User: The target is a bacterial DUF4258 domain-containing protein.

Target sequence: MSFVQFPFQSQKLHWTDHAKMKMSFYGLSENRVKRVLRNPKRYEEGVLEKAVALMQPTSIKNREGKETWNQEIWVMILKAGGKTKVISVWRYPGVAPERSPVPKEILDELIEQEDEFLPEIA

Starting minibinder sequence: NFKKFLKKFLKILEKIMKFLMRALKKAKKSGDGEKEKILKKILQILFRIYDRLLLILISRPEQ

Predicted structure:
């Protein structure tokens, strides 16, 4: 018997050094990241043309027919032809707002630091 | 050009983050909770900066 619910296993996965470092930091195994990719509860397209952020909650609680959770695991991938590259991962505390694939706390901090940082880049 | 500079900067940032990750593992092993807390905060900031710059890098054609 074969498990047909693992179609992404036929895809070539590549892991950047940056993603591996963050996986170690957040305590996320390759198998845990693969679970997010196989059965995401939410995904965000359009962050970039080729980049997709996928999410799975760490624990779903059902209170009176409503789902909620305390933490999310996010995986950002870059799709290029037949290859899928995991380029970043993170944990988000609570429920992230829709259309915000980068954690709000992180995004707000990046915006605040961007003025100081942008003159150096340009 | 801008993309070459950005690639060089990200390489340097990666080296710094790798060094800090080694320091964090060492602090965890020695039970130095204050050092662990500080290193985690620094690494989270650097991770956020790296991810922002990485998205900029992959969204533009190389010049």
């Amino acid at each position: 018997m074969s498990f047909v619910q693992f179609p992404f296993q036929s895809q070539k996965l590549h892991w950047t050094d940056h993603a591996k470092m963050k996986m170690s930091f957040y305590g996320l195994s390759e198998n845990r990241v693969k679970r997010v990719l196989r059965n995401p509860k939410r995904y965000e397209e359009g962050v970039l043309e080729k980049a997709v952020a996928l999410m799975q909650p760490t624990s779903i609680k059902n209170r009176e027919g409503k789902e909620t959770w305390n933490q999310e695991i996010w995986v950002m991938i870059l799709k290029a032809g037949g290859k899928t590259k995991v380029i970043s991962v993170w944990r988000y505390p609570g429920v992230a707002p829709e259309r915000s694939p980068v954690p709000k706390e992180i995004l707000d901090e990046l915006i605040e630091q961007e003025d100081e940082f942008l003159p150096e880049i340009a | 050009n801008f993309k070459k500079f950005l690639k060089k900067f990200l390489k340097i940032l990666e080296k710094i983050m790798k060094f800090l990750m080694r320091a964090l593992k060492k602090a965890k092993k020695s039970g130095d909770g204050e050092k662990e807390k500080i290193l985690k905060k620094i690494l989270q900031i650097l991770f956020r900066i790296y991810d922002r710059l990485l998205l900029i890098l992959i969204s533009r054609p190389e010049q």

Expert: All structures and binding outcomes discussed here are computed predictions, not measurements.

User: The binder's L24, K40 and Q44 all touch target F25. Is the L24M, K40M, Q44S mutant a stronger binder than the starting design?

Expert: No, it is predicted to be much weaker. No reliable binding position emerges. Reshaping three neighbours of target F25 may leave its ring poorly covered, but no single mutation can be blamed.

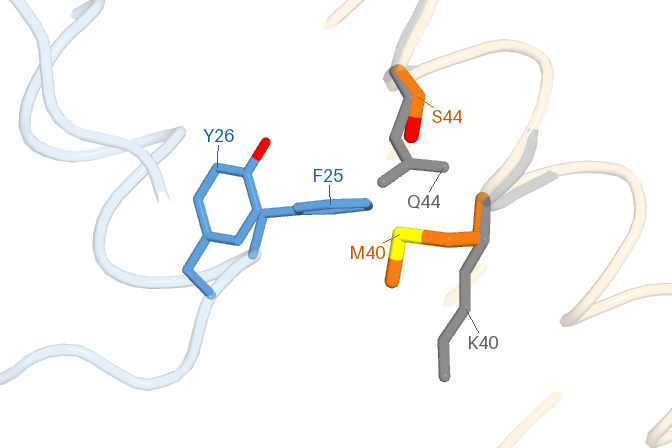
Binder mutations Q44S and K40M, with old side chains in gray, new ones in orange, and target F25 and Y26 in blue. Only one of the repeated predictions is pictured each time, with dashes for its possible hydrogen bonds; the text counts only contacts that most of the models share.

User: Binder L55 rests against target M76, while R48 and L53 make no lasting contact. Which better describes the R48K, L53M, L55F mutant, stronger or weaker?

Expert: Weaker, by prediction. The binder shifts, and none of the new residues holds a target contact. Phenylalanine may be too bulky for leucine's place, though the other mutations could contribute.

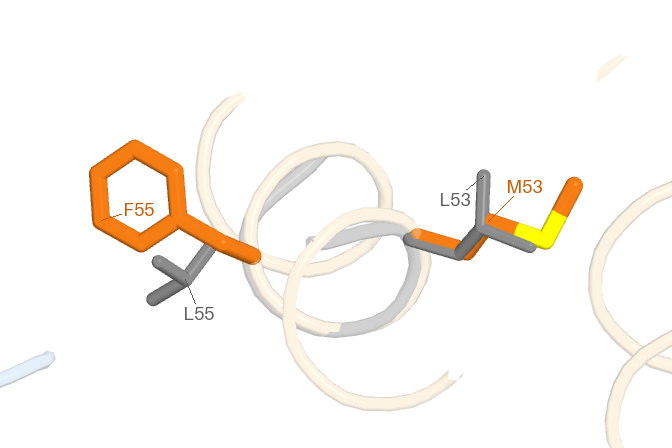
The binder's L55F and L53M mutations.

User: Binder M17 touches target M21, while I45 and R52 have no regular partner. Does the M17V, I45L, R52Q mutant bind less well than the best design so far?

Expert: Yes, less well in the prediction. V17 still reaches target M21, but the binder moves and its own M21 loses contact with that residue. The shorter, branched valine might disturb their shared packing, although its effect is not isolated.

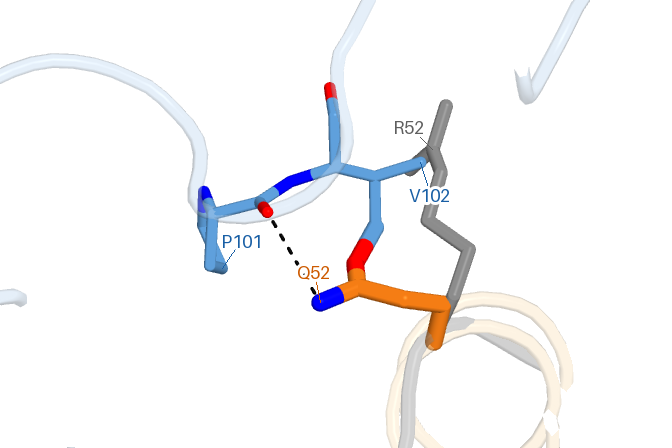
Binder mutation R52Q with target P101 and V102.

User: Binder K18 meets target M21, binder M21 meets target M21, S24 and F25, and binder L55 meets target M76. What do K18L, M21R and L55H together do to affinity?

Expert: They sharply reduce predicted affinity, leaving the binder's placement uncertain. Putting charged arginine and polar histidine against largely hydrophobic surfaces is a plausible cause.

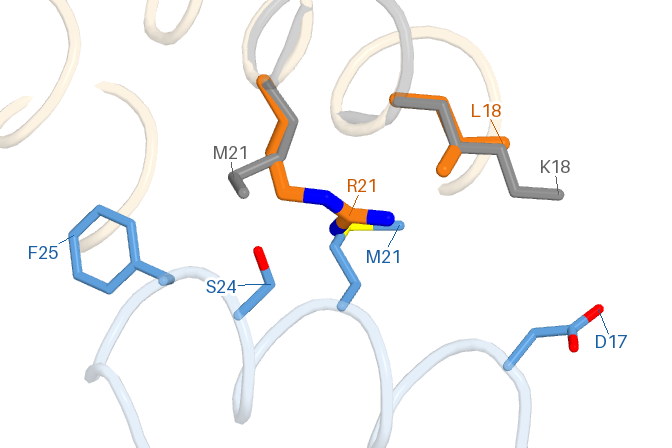
Binder mutations M21R and K18L with target D17, M21, S24 and F25.

User: F2, at the start of the binder's first helix, has no consistent target contact. Assess whether F2I is likely to gain or lose affinity.

Expert: Likely neither; predicted affinity holds. The binder shifts, but I2 is also unengaged, which probably explains the tolerance.

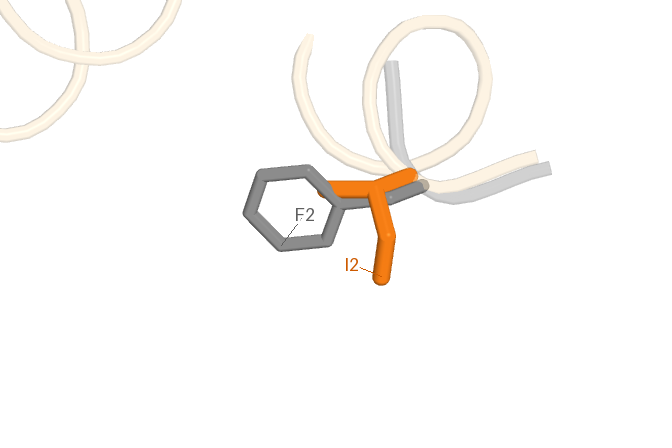
The binder's F2I mutation.

User: F9, further along that helix, also lacks a stable target partner. Suppose F9I is introduced. What happens to binding?

Expert: Little change is predicted. The binder's position adjusts, and I9 forms no lasting contact, so this ring seems dispensable. The starting design remains the best so far.

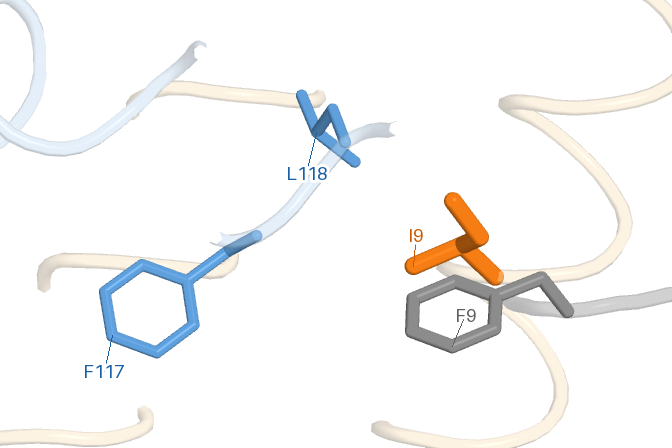
Binder mutation F9I with target F117 and L118.

User: D51, on the binder's second helix, hydrogen-bonds to target H18 and S88 and forms a salt bridge with target K22. Is the D51N mutant a stronger binder?

Expert: No, it is predicted to be far weaker, with no dependable bound arrangement. Asparagine is about the same size but neutral, so it cannot form the salt bridge, and it replaces a hydrogen-bond acceptor with a donor. This polar site appears to need the carboxylate.

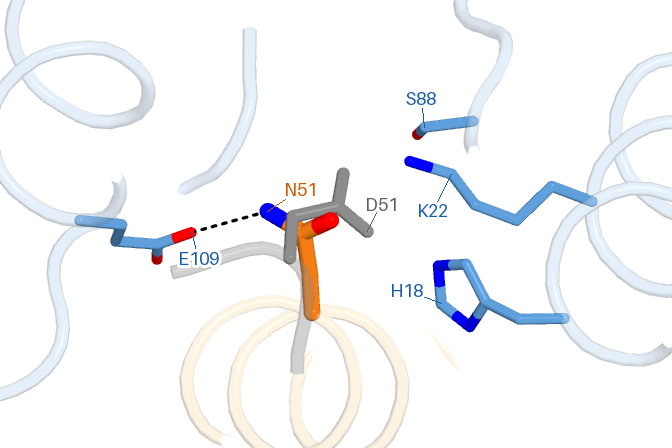
Binder mutation D51N with target H18, K22, S88 and E109.

User: Binder M21 covers target M21, S24 and F25, binder L43 touches that same F25, and binder F2 is unengaged. Is the F2M, M21Y, L43V mutant better described as stronger or weaker?

Expert: Much weaker, as modelled. Y21 touches target M21 and F25 and hydrogen-bonds to S24, and V43 still meets F25, but the binder sits in a different orientation. A larger side chain on one helix and a smaller one on the other may spoil the fit despite the new bond.

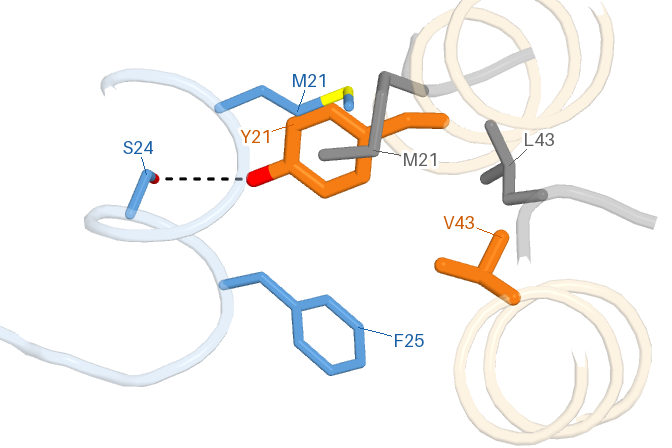
Binder mutations M21Y and L43V with target M21, S24 and F25.

User: Binder F47 lies against target M21, K22 and F25, binder E14 grazes target H18 and M21, and binder F5 has no firm contact. Does the F5R, E14N, F47H mutant bind less well?

Expert: Yes, far less well in the prediction. The new residues keep the same contact pattern, but the binder shifts and its K40 leaves target F25. Histidine may be too polar to replace phenylalanine here, though the effects cannot be separated.

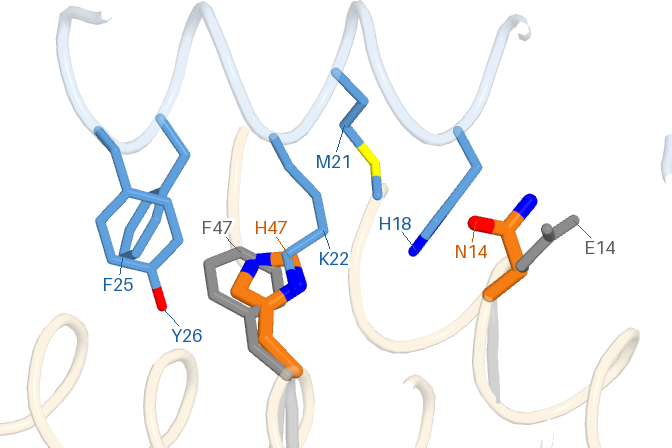
Binder mutations F47H and E14N with target H18, M21, K22, F25 and Y26.

User: L54, on the binder's second helix, touches target I87. What does L54N do to affinity?

Expert: It raises predicted affinity, making this the best design so far, and later mutants carry it. N54 has no persistent target contact, and the binder shifts. Losing a hydrophobic contact does not explain the gain; perhaps removing leucine lets the rest of the helix settle better.

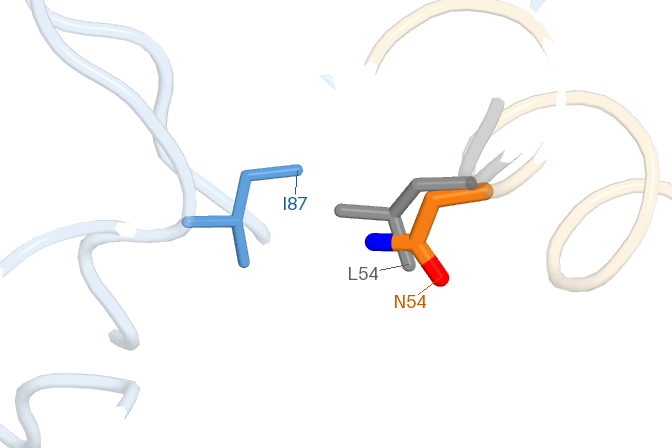
Binder mutation L54N with target I87.

User: Binder L24 touches target F25, F47 touches target M21, K22 and F25, and Y50 touches target H18. Assess whether L24Q, F47Y and Y50A together gain or lose affinity.

Expert: They are expected to lose a great deal, and no clear binding mode emerges. Added polarity around target F25 and removal of the ring beside target H18 could both contribute.

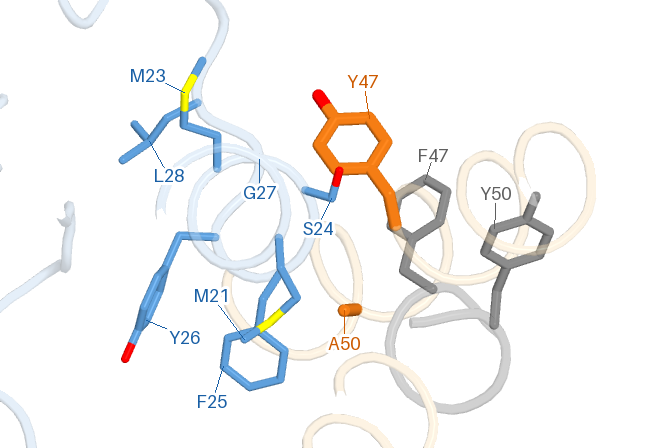
Binder mutations F47Y and Y50A with target residues including M21, S24, F25 and Y26.

User: I12, on the binder's first helix, makes no sustained target contact. What happens to binding if I12T is introduced?

Expert: Probably very little, according to the prediction. The binder moves, but T12 likewise has no partner, which may be why its polarity is tolerated. The L54N design stays the best so far.

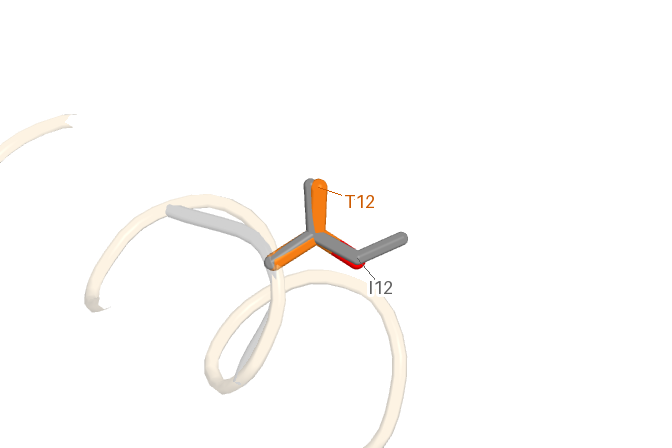
The binder's I12T mutation.

User: I49, on the binder's second helix, has no regular target partner either. Is the I49M mutant a stronger binder?

Expert: No, it is predicted to be equivalent. Despite a shift in placement, M49 stays unengaged, so this hydrophobic exchange probably matters little to the target.

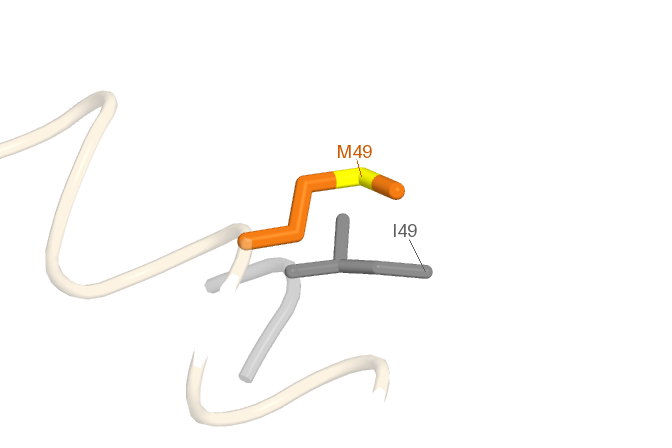
The binder's I49M mutation.

User: Consider binder F47 alone, with its contacts to target M21, K22 and F25. Which describes the F47P mutant, stronger or weaker?

Expert: Far weaker in the prediction, which cannot place the binder reliably. Proline removes the aromatic surface and tends to disrupt helices, so both packing and backbone shape may suffer.

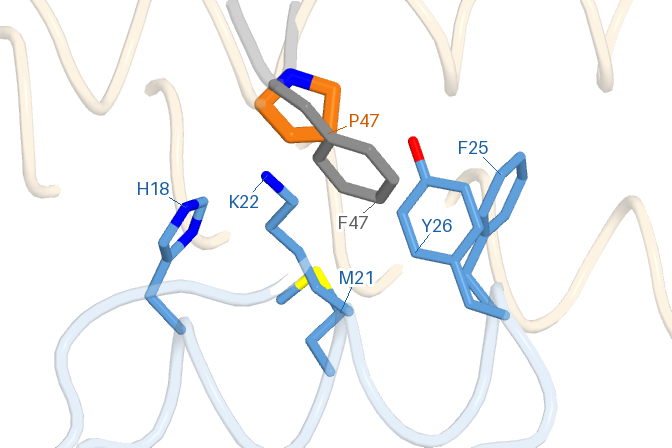
Binder mutation F47P with target H18, M21, K22, F25 and Y26.

User: Binder E14 now sits near the similarly negative target D17, binder K25 has no stable contact, and F47 still meets target M21, K22 and F25. Does the E14H, K25H, F47L mutant bind less well?

Expert: Yes, much less well, as computed. In a shifted complex, H14 touches target D17 and M21, H25 is unengaged, and L47 keeps phenylalanine's partners. Leucine may fill the site less fully, outweighing any relief of charge repulsion, but it is not tested alone.

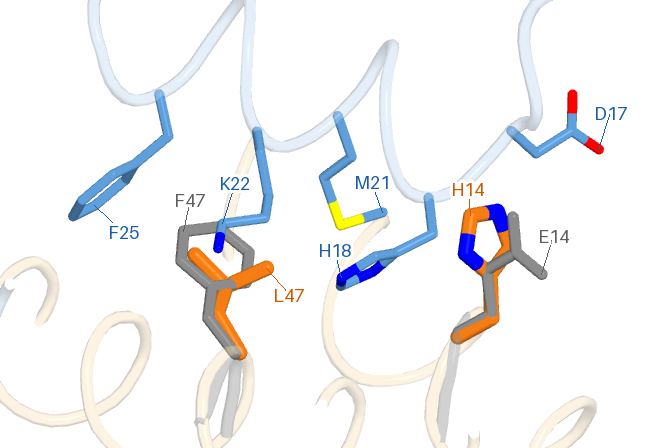
Binder mutations F47L and E14H with target D17, H18, M21, K22 and F25.

User: Binder Y50 leans on target H18, D51 bonds with target H18, K22 and S88, and binder K25 lacks a partner. What do K25N, Y50T and D51Y do to affinity?

Expert: They greatly reduce predicted affinity, and the bound position becomes uncertain. Given the D51N result, losing the carboxylate could be enough, while tyrosine's bulk and the shorter T50 may add to the cost.

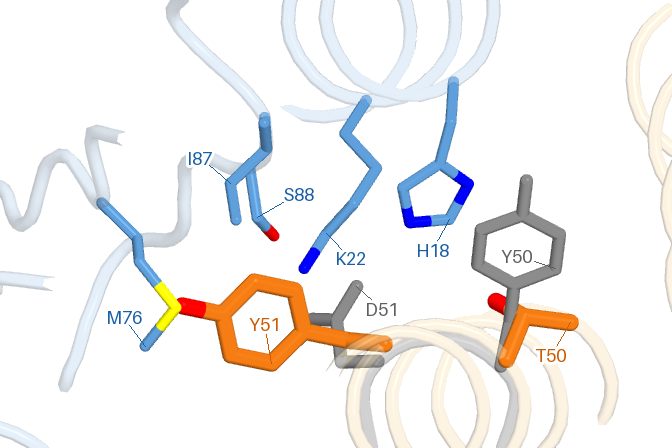
Binder mutations D51Y and Y50T with target H18, K22, M76, I87 and S88.

User: S59, near the end of the binder's second helix, touches target L48, while binder I12 and K41 have no lasting contacts. Assess whether the I12T, K41R, S59A mutant gains or loses affinity.

Expert: It is predicted to gain affinity and becomes the best design so far, with all three mutations carried forward. The binder shifts, A59 still touches target L48, and T12 and R41 remain unengaged. Alanine may suit both the helix and that hydrophobic neighbour better than serine. I12T alone changes little, but the credit cannot be assigned to one mutation.

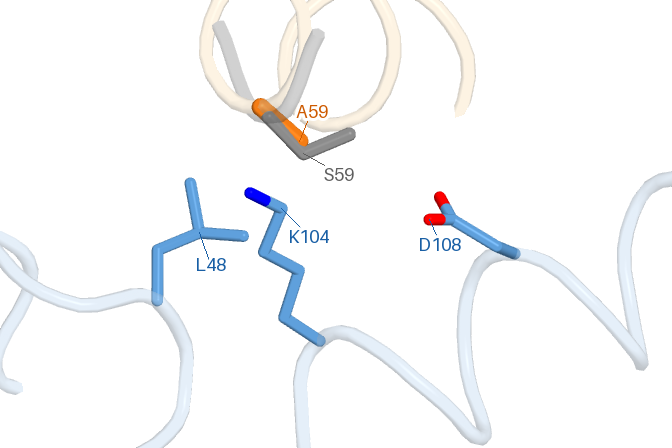
Binder mutation S59A with target L48, K104 and D108.

User: Binder Y50 still rests on target H18. Suppose Y50R is introduced. What happens to binding?

Expert: It is expected to weaken, so Y50 stays. R50 still reaches target H18, but the binder moves and its L55 loses a contact with target L48. A flexible, charged side chain may support this arrangement less well than an aromatic ring.

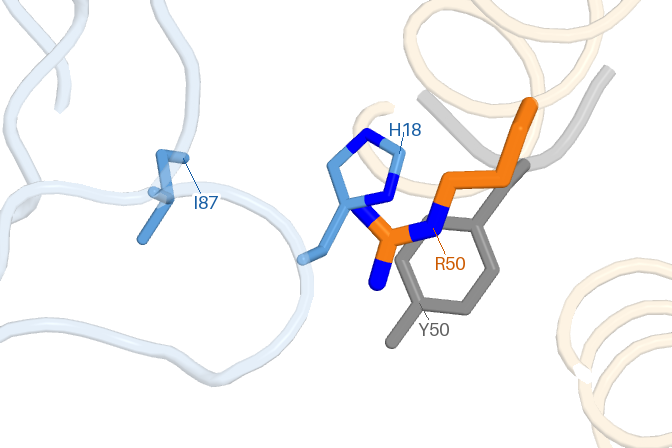
Binder mutation Y50R with target H18 and I87.

User: Which design is best overall?

Expert: The one carrying I12T, K41R, L54N and S59A, which is predicted to bind far better than the start.

Its sequence: NFKKFLKKFLKTLEKIMKFLMRALKKAKKSGDGEKEKILKRILQILFRIYDRLNLILIARPEQ

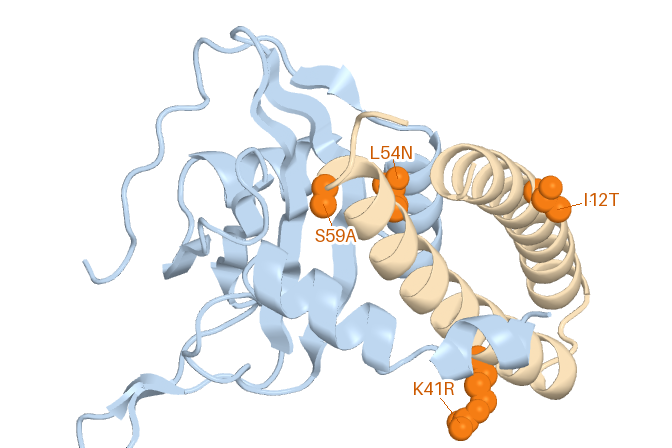
The final complex, with the target in pale blue, the binder in pale orange, and side chains that differ from the start as orange spheres.

User: What does this target want from a binder?

Expert: The predictions favor aspartate at binder position 51, linking target H18, K22 and S88; even asparagine is a poor substitute. Beside it, they favor the ring of binder Y50 against target H18.

They also favor largely hydrophobic cover for target M21 and F25, supplied by binder F47 and M21 and surrounded by binder M17, K18, L24, K40, L43 and Q44. Every mutant replacing binder F47 or M21 fares much worse, although most carry other mutations too.

Further along, the favored design uses nonpolar side chains: binder L55, I58 and A59 meet target L48, with L55 also reaching target M76, I58 target L78, and I56 target I111. At binder position 54, however, asparagine is preferred to leucine, so not every hydrophobic contact is worth keeping.

The single mutations at binder positions 2, 9, 12 and 49 change predicted binding little. The predictions argue against neutralizing D51, putting arginine at 50 or proline at 47, and, less certainly, adding polarity or changing side-chain size around target M21 and F25.